Interviewer: What is the target here, and what does the design start from? These are the two sequences.
Target: MSVRRVFQDPAGFAGVGDVRIETMVRHYDITLDQEFDDQDGLETRYILLLDDTLPVATCRLHLENEAKIERVSVLPAYQHQGLGSKLLQEAEAWLKELGYYHIVITSRDEAVGFYEKNGYKRMDKAPLDAGLFVCIYVEKELGE
Starting binder: MLSKKELRELLKALSEIYLEILDYSKKEASETDDEDEKEFYIEVGIAAFVIYYEGAKAIRRALR

Backbone model:
């Protein structure tokens, strides 16, 4: 399993696309324009996990006013093998290198337990209605 | 000048074309033993995604 930090990287960005197309577009039968938004692009940072040359898992890093990890996606055949935790570890390491020590995630309700196992805590903040899902805010402070 | 309806139709068509190119490039890459030919089809898929991304971005801006 290899790790790719995607930033200004067309091949990496296409690999991110491959994972999200499989896990969202094809799985929920939604359109590409419903899945990819204005936060996606060559200037956006992603972690991409590959099994040899096959993109298998990804997440998006958002660095405006606060650091966020978003769109955590793992191919169905690769789920329940710790790849979600590996995505978080790699994203957190990169964000720390970039000077961000406070991470916020908007989690689907059924995934909150996964983030709690990875050191995130629920925020005292009203849930986010994201249309397709209601999301819960969780946060983590990174150590030095 | 394209209408908003025509722009939405164009966005839908662009998405469909990309997904067909992606499926085609993956199929061709998987069926060849020639590493140069495999790389070519992988690169076609990458280029198609970047074209889709830039086209979709421009269409969304025009729809505002």
């Amino acid at each position: 399993m290899s790790v790719r930090r995607v930033f200004q990287d067309p091949a990496g960005f296409a690999g991110v696309g491959d994972v999200r197309i499989e896990t969202m577009v094809r799985h929920y039968d939604i359109t590409l324009d419903q899945e990819f938004d204005d936060q996606d692009g060559l200037e956006t940072r992603y972690i991409l996990l590959l099994d040899d040359t096959l993109p298998v898992a990804t997440c998006r890093l958002h660095l405006e006013n606060e650091a966020k990890i978003e769109r955590v996606s793992v191919l169905p055949a690769y789920q329940h093998q710790g790849l979600g935790s590996k995505l978080l570890q790699e994203a957190e390491a990169w964000l720390k290198e970039l000077g961000y020590y406070h991470i916020v995630i908007t989690s689907r309700d059924e995934a909150v337990g996964f983030y709690e196992k990875n050191g995130y805590k629920r925020m005292d903040k009203a849930p986010l209605d994201a249309g397709l899902f209601v999301c819960i805010y969780v946060e983590k402070e990174l150590g030095e | 000048m394209l209408s908003k309806k025509e722009l939405r139709e164009l966005l839908k068509a662009l998405s469909e074309i990309y997904l067909e190119i992606l499926d085609y490039s993956k199929k061709e890459a998987s069926e060849t033993d020639d590493e140069d030919e495999k790389e070519f089809y992988i690169e076609v898929g990458i280029a198609a995604f970047v074209i889709y991304y830039e086209g979709a971005k421009a269409i969304r801006r025009a729809l505002r």

Designer: The target is an acetyltransferase from Intestinibaculum porci, one of the enzymes that move an acetyl group from acetyl-CoA onto another molecule. The sequence shown may be just one domain. The binder is a 64-residue minibinder built around two helices that contact the target.

Interviewer: Where does it sit, and how solid is what we know?

Designer: It sits on a surface made of target helices and nearby loops. P10, A11, F13, A14 and I21 offer greasy or small surfaces, L32 adds another greasy one, and D18, E22, D33, D37, D38, D40 and E43 make much of the rest acidic. All structures and binding effects here are computed, not measured, so read each as a prediction.

Interviewer: Start with helix 1 of the binder. Can D23W+K26N be regarded as beneficial for engagement of the target?

Designer: No, it is predicted to be strongly detrimental. In the starting design, D23 forms a salt bridge with the target's R26, and the binder's K26 forms one with the target's D18. W23 and N26 carry no charge, so neither pairing can survive, which may be the problem. The mutant has no reliably modelled pose, so its new contacts can't be described. The start remains the running best.

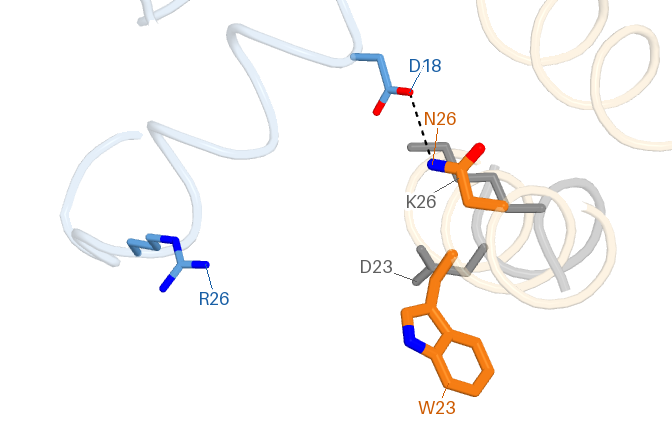
Close-up of D23W+K26N beside the target's D18 and R26, with the old side chains in gray, the new ones in orange and the target's residues in blue. In every panel, a dashed line is a polar contact in that particular model; the discussion ignores those that don't recur across predictions.

Interviewer: Next, L22P+Y53K, one mutation in each helix. Does it improve binding to the target?

Designer: No, it is predicted to make binding much worse. L22 only grazes the target's D18, I21 and R26, while Y53 packs on F13, D40 and G41 and hydrogen-bonds to the backbone of D40. Proline tends to disrupt a helix, a plausible reason for the loss, but the two mutations aren't separated. Again the model settles on no dependable pose, and the start is kept.

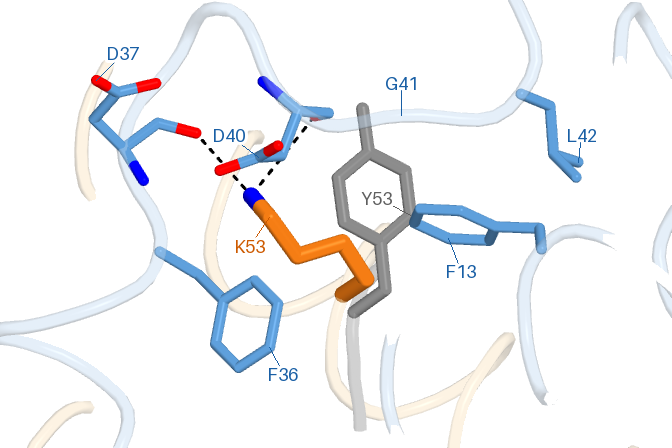
Close-up of Y53K with the target's F13, F36, D37, D40, G41 and L42.

Interviewer: Position 22 again, now as L22Y+S30A. Relative to the running best, is binding expected to rise or fall?

Designer: It most likely rises, so this mutant becomes the running best. Where L22 made only light contact, Y22 packs on the target's D18 and I21 and hydrogen-bonds to E22. A larger side chain with a polar group plausibly suits that mixed spot. Position 30 has no steady target contact before or after, so the contacts point to Y22, though the pair is only tested together.

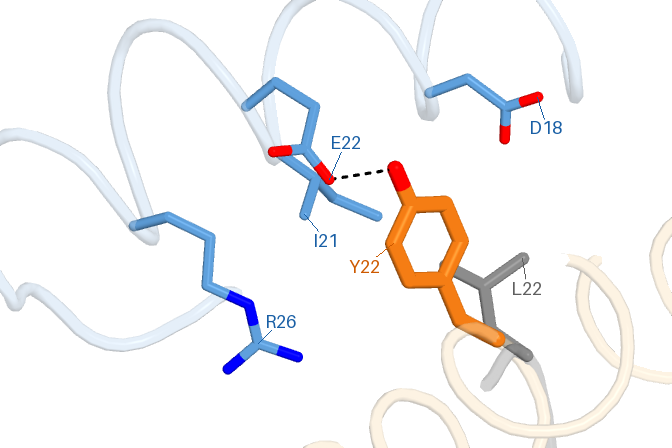
Close-up of L22Y with the target's D18, I21, E22 and R26.

Interviewer: Moving to helix 2, does Y52H+E54W leave the binding affinity intact?

Designer: No, affinity is predicted to drop sharply. H52 still packs on the target's L32, as Y52 does, and W54 packs on L42, which E54 hardly reaches. Elsewhere, Y18 loses L32 and Y22 loses its hydrogen bond to E22, while S15 gains contacts with D33. This mix of gains and losses doesn't clearly explain so large a fall. Y52 and E54 stay.

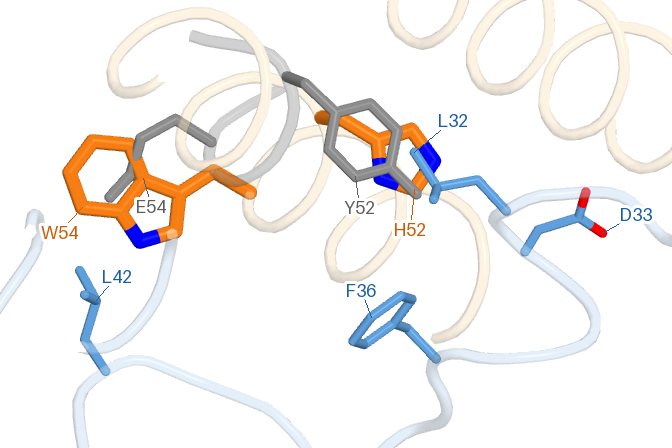
Close-up of Y52H+E54W with the target's L32, D33, F36 and L42.

Interviewer: Can S15E+V50I be regarded as beneficial for engagement of the target?

Designer: Yes, it is predicted to be beneficial, and both mutations are carried forward. In helix 1, S15 packs on the target's L32; E15 packs on T31 and L32 and hydrogen-bonds to the backbone of L32. In helix 2, V50 just brushes P10, whereas the larger I50 packs on it. Greater reach at both positions may help, but the gain can't be divided between them.

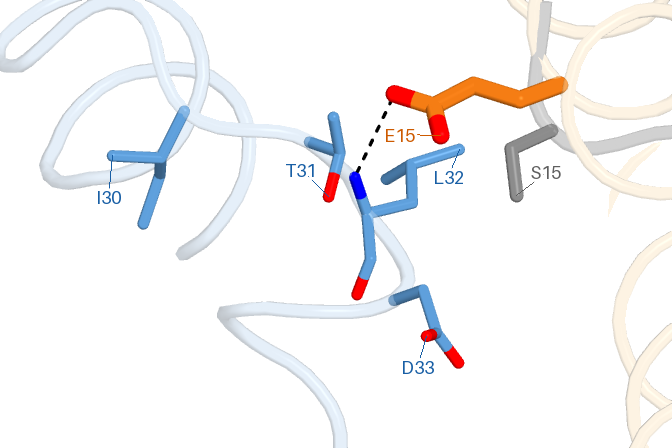
Close-up of S15E with the target's I30, T31, L32 and D33.

Interviewer: Does I50R+R64M improve binding to the target?

Designer: No, it's predicted to be roughly neutral. R50 still packs on the target's P10, as I50 does. At the binder's tail, R64 has only a light touch on D38, and M64 has no steady contact. Little is lost at either position, which fits the flat result. The running best keeps I50 and R64.

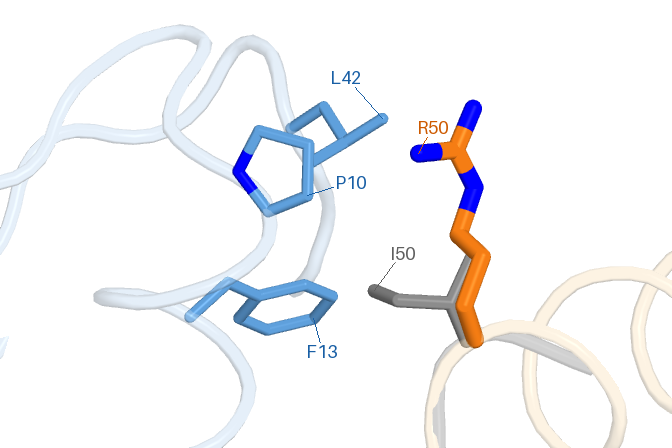
Close-up of I50R with the target's P10, F13 and L42.

Interviewer: Now a single mutation near the start of the chain, S3T. Would it be expected to raise or lower binding relative to the running best?

Designer: Neither; the prediction is that binding stays about the same. Residue 3 lies in a loop with no steady target contact, as serine or as threonine. A small change away from the interface plausibly has little to act on. S3 is retained.

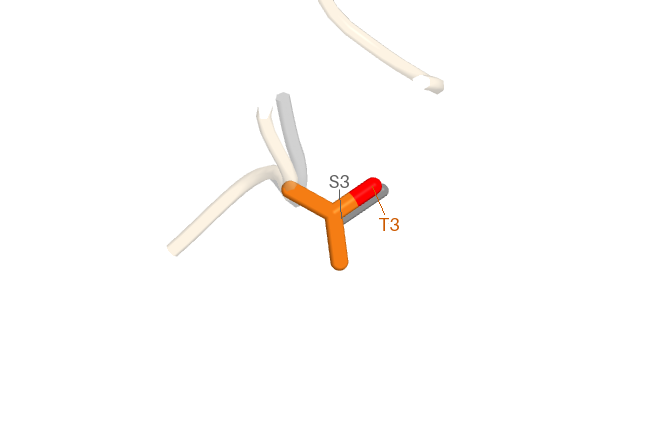
Close-up of S3T, with no target residue close enough to be drawn.

Interviewer: Does F49M+Y53M, in helix 2, leave the binding affinity intact?

Designer: Yes, affinity is predicted to be about intact. M49 packs on the target's F13, A14 and G17, just as F49 does. M53 keeps F13 but exchanges G41 for F36. Methionine is also greasy and fairly long, which may be why it substitutes acceptably here. With no clear gain, F49 and Y53 stay in the running best.

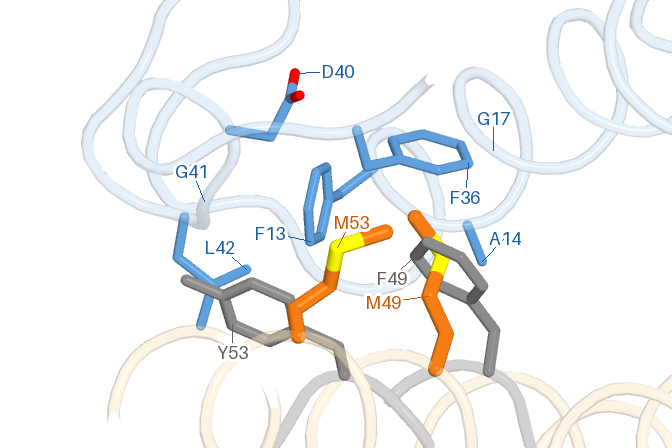
Close-up of F49M+Y53M with the target's F13, A14, G17, F36, D40, G41 and L42.

Interviewer: Can I46R+Y53A, also in helix 2, be regarded as beneficial for engagement of the target?

Designer: No, it is predicted to be strongly detrimental. I46 packs on the target's A11 and A14, but R46 keeps only A14. A53 holds on to F13 and loses G41. A charged side chain is probably a poor match for the small, greasy surface at 46, though Y53A could contribute too. The running best doesn't change.

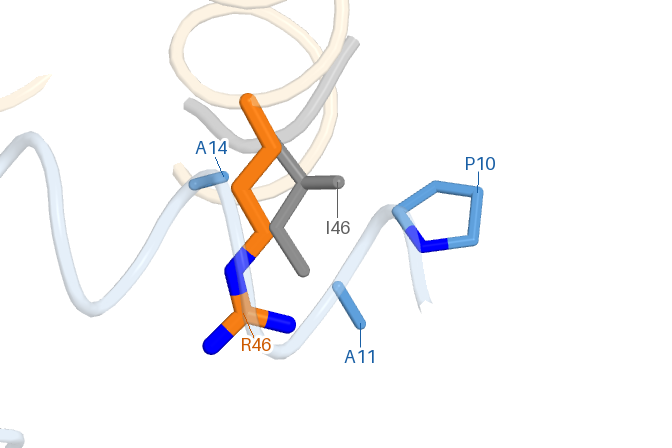
Close-up of I46R with the target's P10, A11 and A14.

Interviewer: What about I42L, earlier in the same helix? Does it improve binding to the target?

Designer: No, it's predicted to be roughly neutral. Both I42 and L42 of the binder pack on the target's T53. The two side chains are equally greasy and similar in size, so a small effect makes sense. I42 is kept.

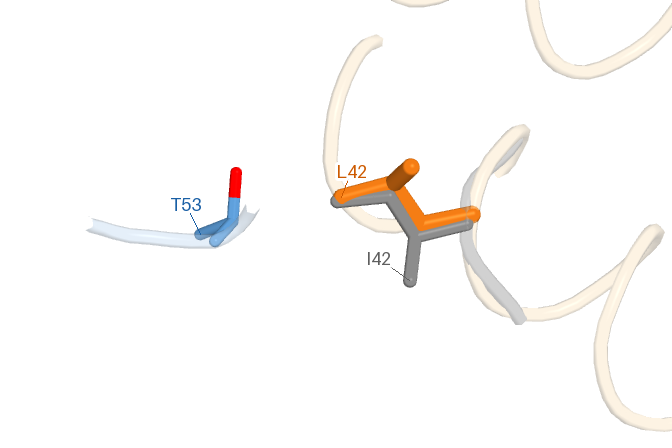
Close-up of I42L with the target's T53.

Interviewer: Back in helix 1, would Y18Q be expected to raise or lower binding relative to the running best?

Designer: Lower it, most likely by a lot. Y18 packs on the target's I21 and L32, whereas Q18 has no steady contact with the target. Since this is a single mutation, the predicted loss belongs to position 18. Glutamine is polar and lacks an aromatic ring, so it is probably a weak partner for two greasy residues. Y18 stays.

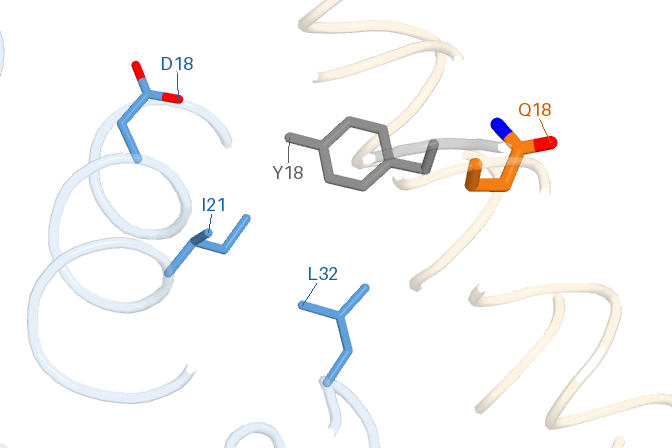
Close-up of Y18Q with the target's D18, I21 and L32.

Interviewer: Does F49S+R64H leave the binding affinity intact?

Designer: No, affinity is predicted to drop. F49 packs on the target's F13, A14 and G17, while S49 merely grazes A14. Position 64 touches D38 lightly either way. The contacts therefore point to the small, polar serine leaving the greasy surface uncovered, though the two mutations are made together. Neither is kept.

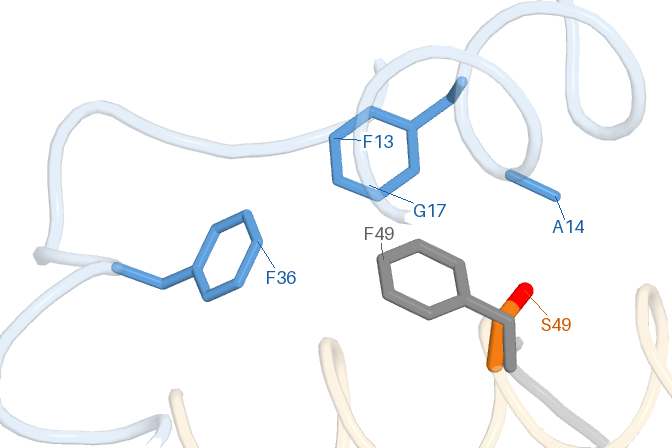
Close-up of F49S with the target's F13, A14, G17 and F36.

Interviewer: Then F49L, on its own. Can it be regarded as beneficial for engagement of the target?

Designer: No, it is predicted to be strongly detrimental. L49 still packs on the target's F13 and A14 but loses G17. Leucine is greasy but smaller than phenylalanine, so poorer coverage may be part of the answer. Even so, one lost contact and some small shifts nearby don't fully explain such a large drop. F49 remains.

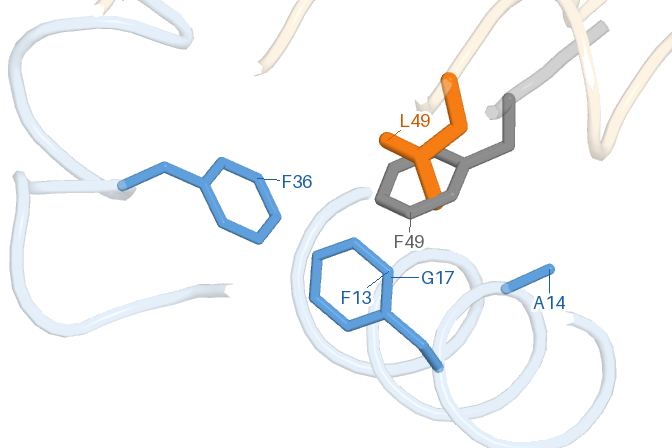
Close-up of F49L with the target's F13, A14, G17 and F36.

Interviewer: Does E15S+Y18H, in helix 1, improve binding to the target?

Designer: No, it is predicted to make binding worse. S15 keeps its packing on the target's L32 but loses T31 and the hydrogen bond to the backbone of L32. H18 also keeps L32 but loses I21. Both new side chains are smaller, which plausibly costs coverage, and the pair doesn't show which matters more. E15 and Y18 stay.

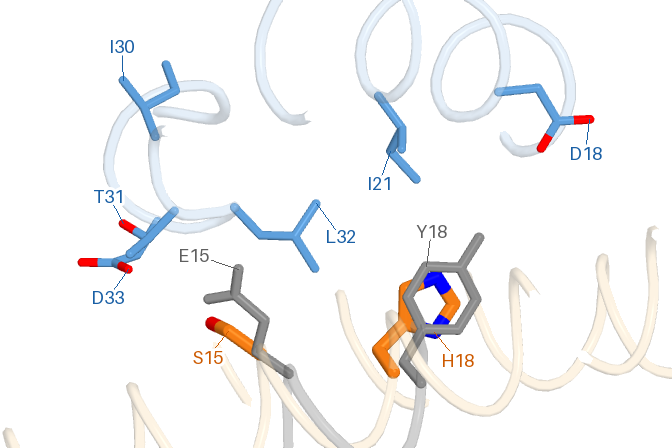
Close-up of E15S+Y18H with the target's D18, I21, I30, T31, L32 and D33.

Interviewer: Would Y22N be expected to raise or lower binding relative to the running best?

Designer: Lower it, most likely. Y22 packs on the target's D18, I21 and E22 and hydrogen-bonds to E22. N22 makes a hydrogen bond to D18 instead and loses the packing. The smaller side chain probably can't cover the same surface. This single mutation indicates that Y22 itself matters, so it is retained.

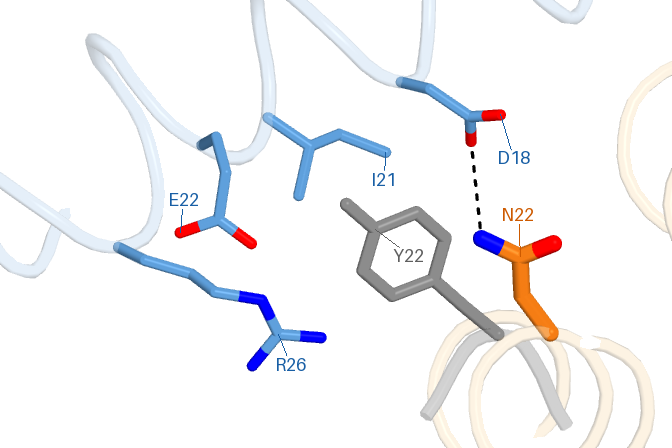
Close-up of Y22N with the target's D18, I21, E22 and R26.

Interviewer: Does F49Y+R60E, in helix 2, leave the binding affinity intact?

Designer: No, affinity is predicted to drop sharply. R60 forms a salt bridge with the target's D33; E60 puts a negative charge close to that same negative residue. Y49 keeps F13 and A14 but loses G17. Charge repulsion at 60 is a likely contributor, but Y49 isn't tested separately. The running best stands.

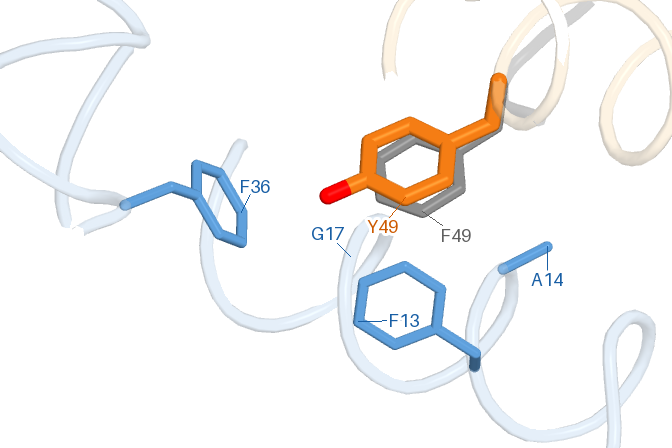
Close-up of F49Y with the target's F13, A14, G17 and F36.

Interviewer: Can Y18R+E54Y be regarded as beneficial for engagement of the target?

Designer: No, it is predicted to be strongly detrimental. It gives up Y18's packing on the target's I21 and L32, and E54's faint contact with L42. Arginine's charge is probably ill suited to the greasy pair under position 18. The modelled pose is too uncertain to show what the new residues do, or to divide the blame. Both original residues stay.

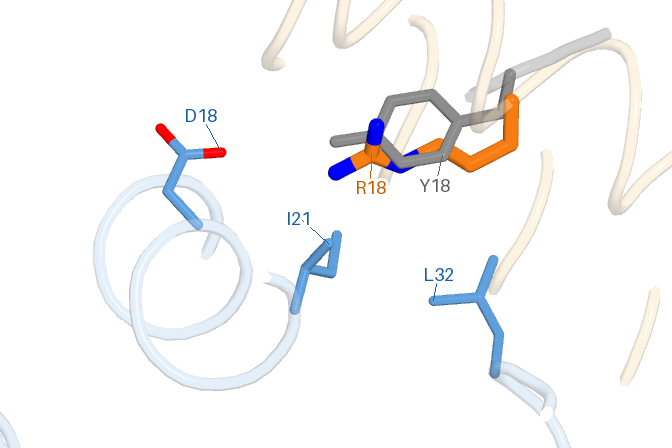
Close-up of Y18R with the target's D18, I21 and L32.

Interviewer: Does Y53T, alone this time, improve binding to the target?

Designer: Yes, it is predicted to, and T53 enters the running best. Y53 packs on the target's F13 and G41; T53 keeps F13 only. Meanwhile I46 gains packing on P10, F49 on F36 and the binder's K26 on D18, while L19 loses I21. The smaller threonine may let its neighbours settle better, though that is only an inference.

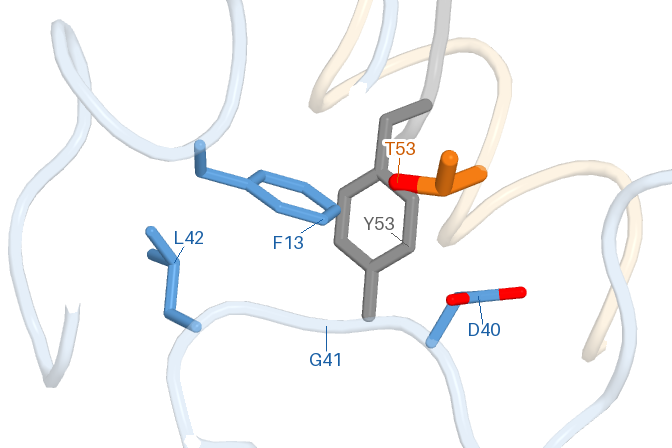
Close-up of Y53T with the target's F13, D40, G41 and L42.

Interviewer: And F49Y+R60S? Is binding expected to rise or fall relative to the running best?

Designer: It most likely falls, and by a lot. Y49 packs on the target's F13, A14, G17 and F36, exactly as F49 does. R60 has salt bridges with D33 and D38, a hydrogen bond to the backbone of F36 and packing on D37; S60 has no steady contact. The contacts point to the lost arginine, without clearing Y49 entirely.

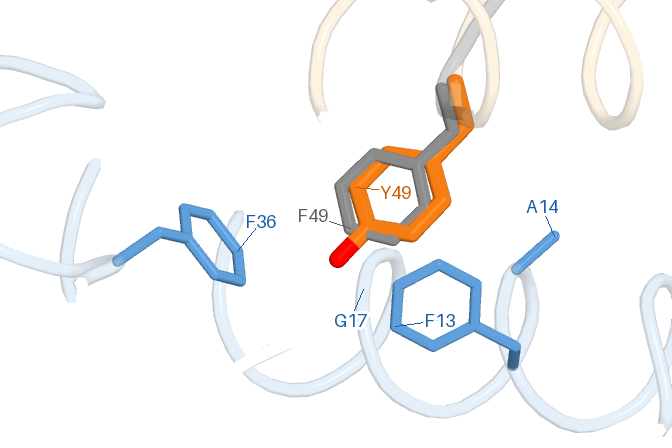
Close-up of F49Y with the target's F13, A14, G17 and F36.

Interviewer: So which design finishes as the best?

Designer: The Y53T mutant, which also carries L22Y, S30A, S15E and V50I. It is predicted to bind far better than the start, with a confidently modelled interface.
Final binder: MLSKKELRELLKALEEIYLEIYDYSKKEAAETDDEDEKEFYIEVGIAAFIIYTEGAKAIRRALR

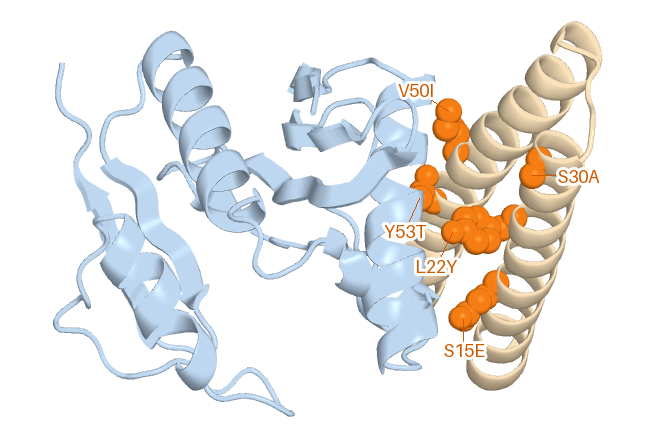
The whole final complex, with the target in pale blue, the binder in pale orange and the side chains that differ from the start as orange spheres.

Interviewer: What does this target want from a binder?

Designer: The predictions favor tyrosine at 18, over the target's I21 and L32, and at 22, beside D18, I21 and E22. Single mutations support both. At 49 they favor a large greasy side chain over F13, A14 and G17: phenylalanine is the safe choice, leucine alone does badly, and methionine is tolerated alongside Y53M. Threonine is the best residue seen at 53.

Interviewer: And the less certain lessons?

Designer: Those come from paired mutations. They favor keeping a greasy residue at 46, against A11 and A14, and arginine at 60, facing D33 and D38. Glutamate at 15 looks helpful near L32. Keeping D23 and K26, which pair with the target's R26 and D18, also looks wise. Position 50 accepts isoleucine or arginine.

Interviewer: What should a designer avoid?

Designer: The predictions argue against a negative charge at 60, polar or charged replacements at 18, and small polar ones at 22 or 49. Proline at 22 and bulky aromatics at 54 appear only in pairs that do badly, so they're suspects rather than proven faults. Conservative changes at 3 and 42 seem to matter little.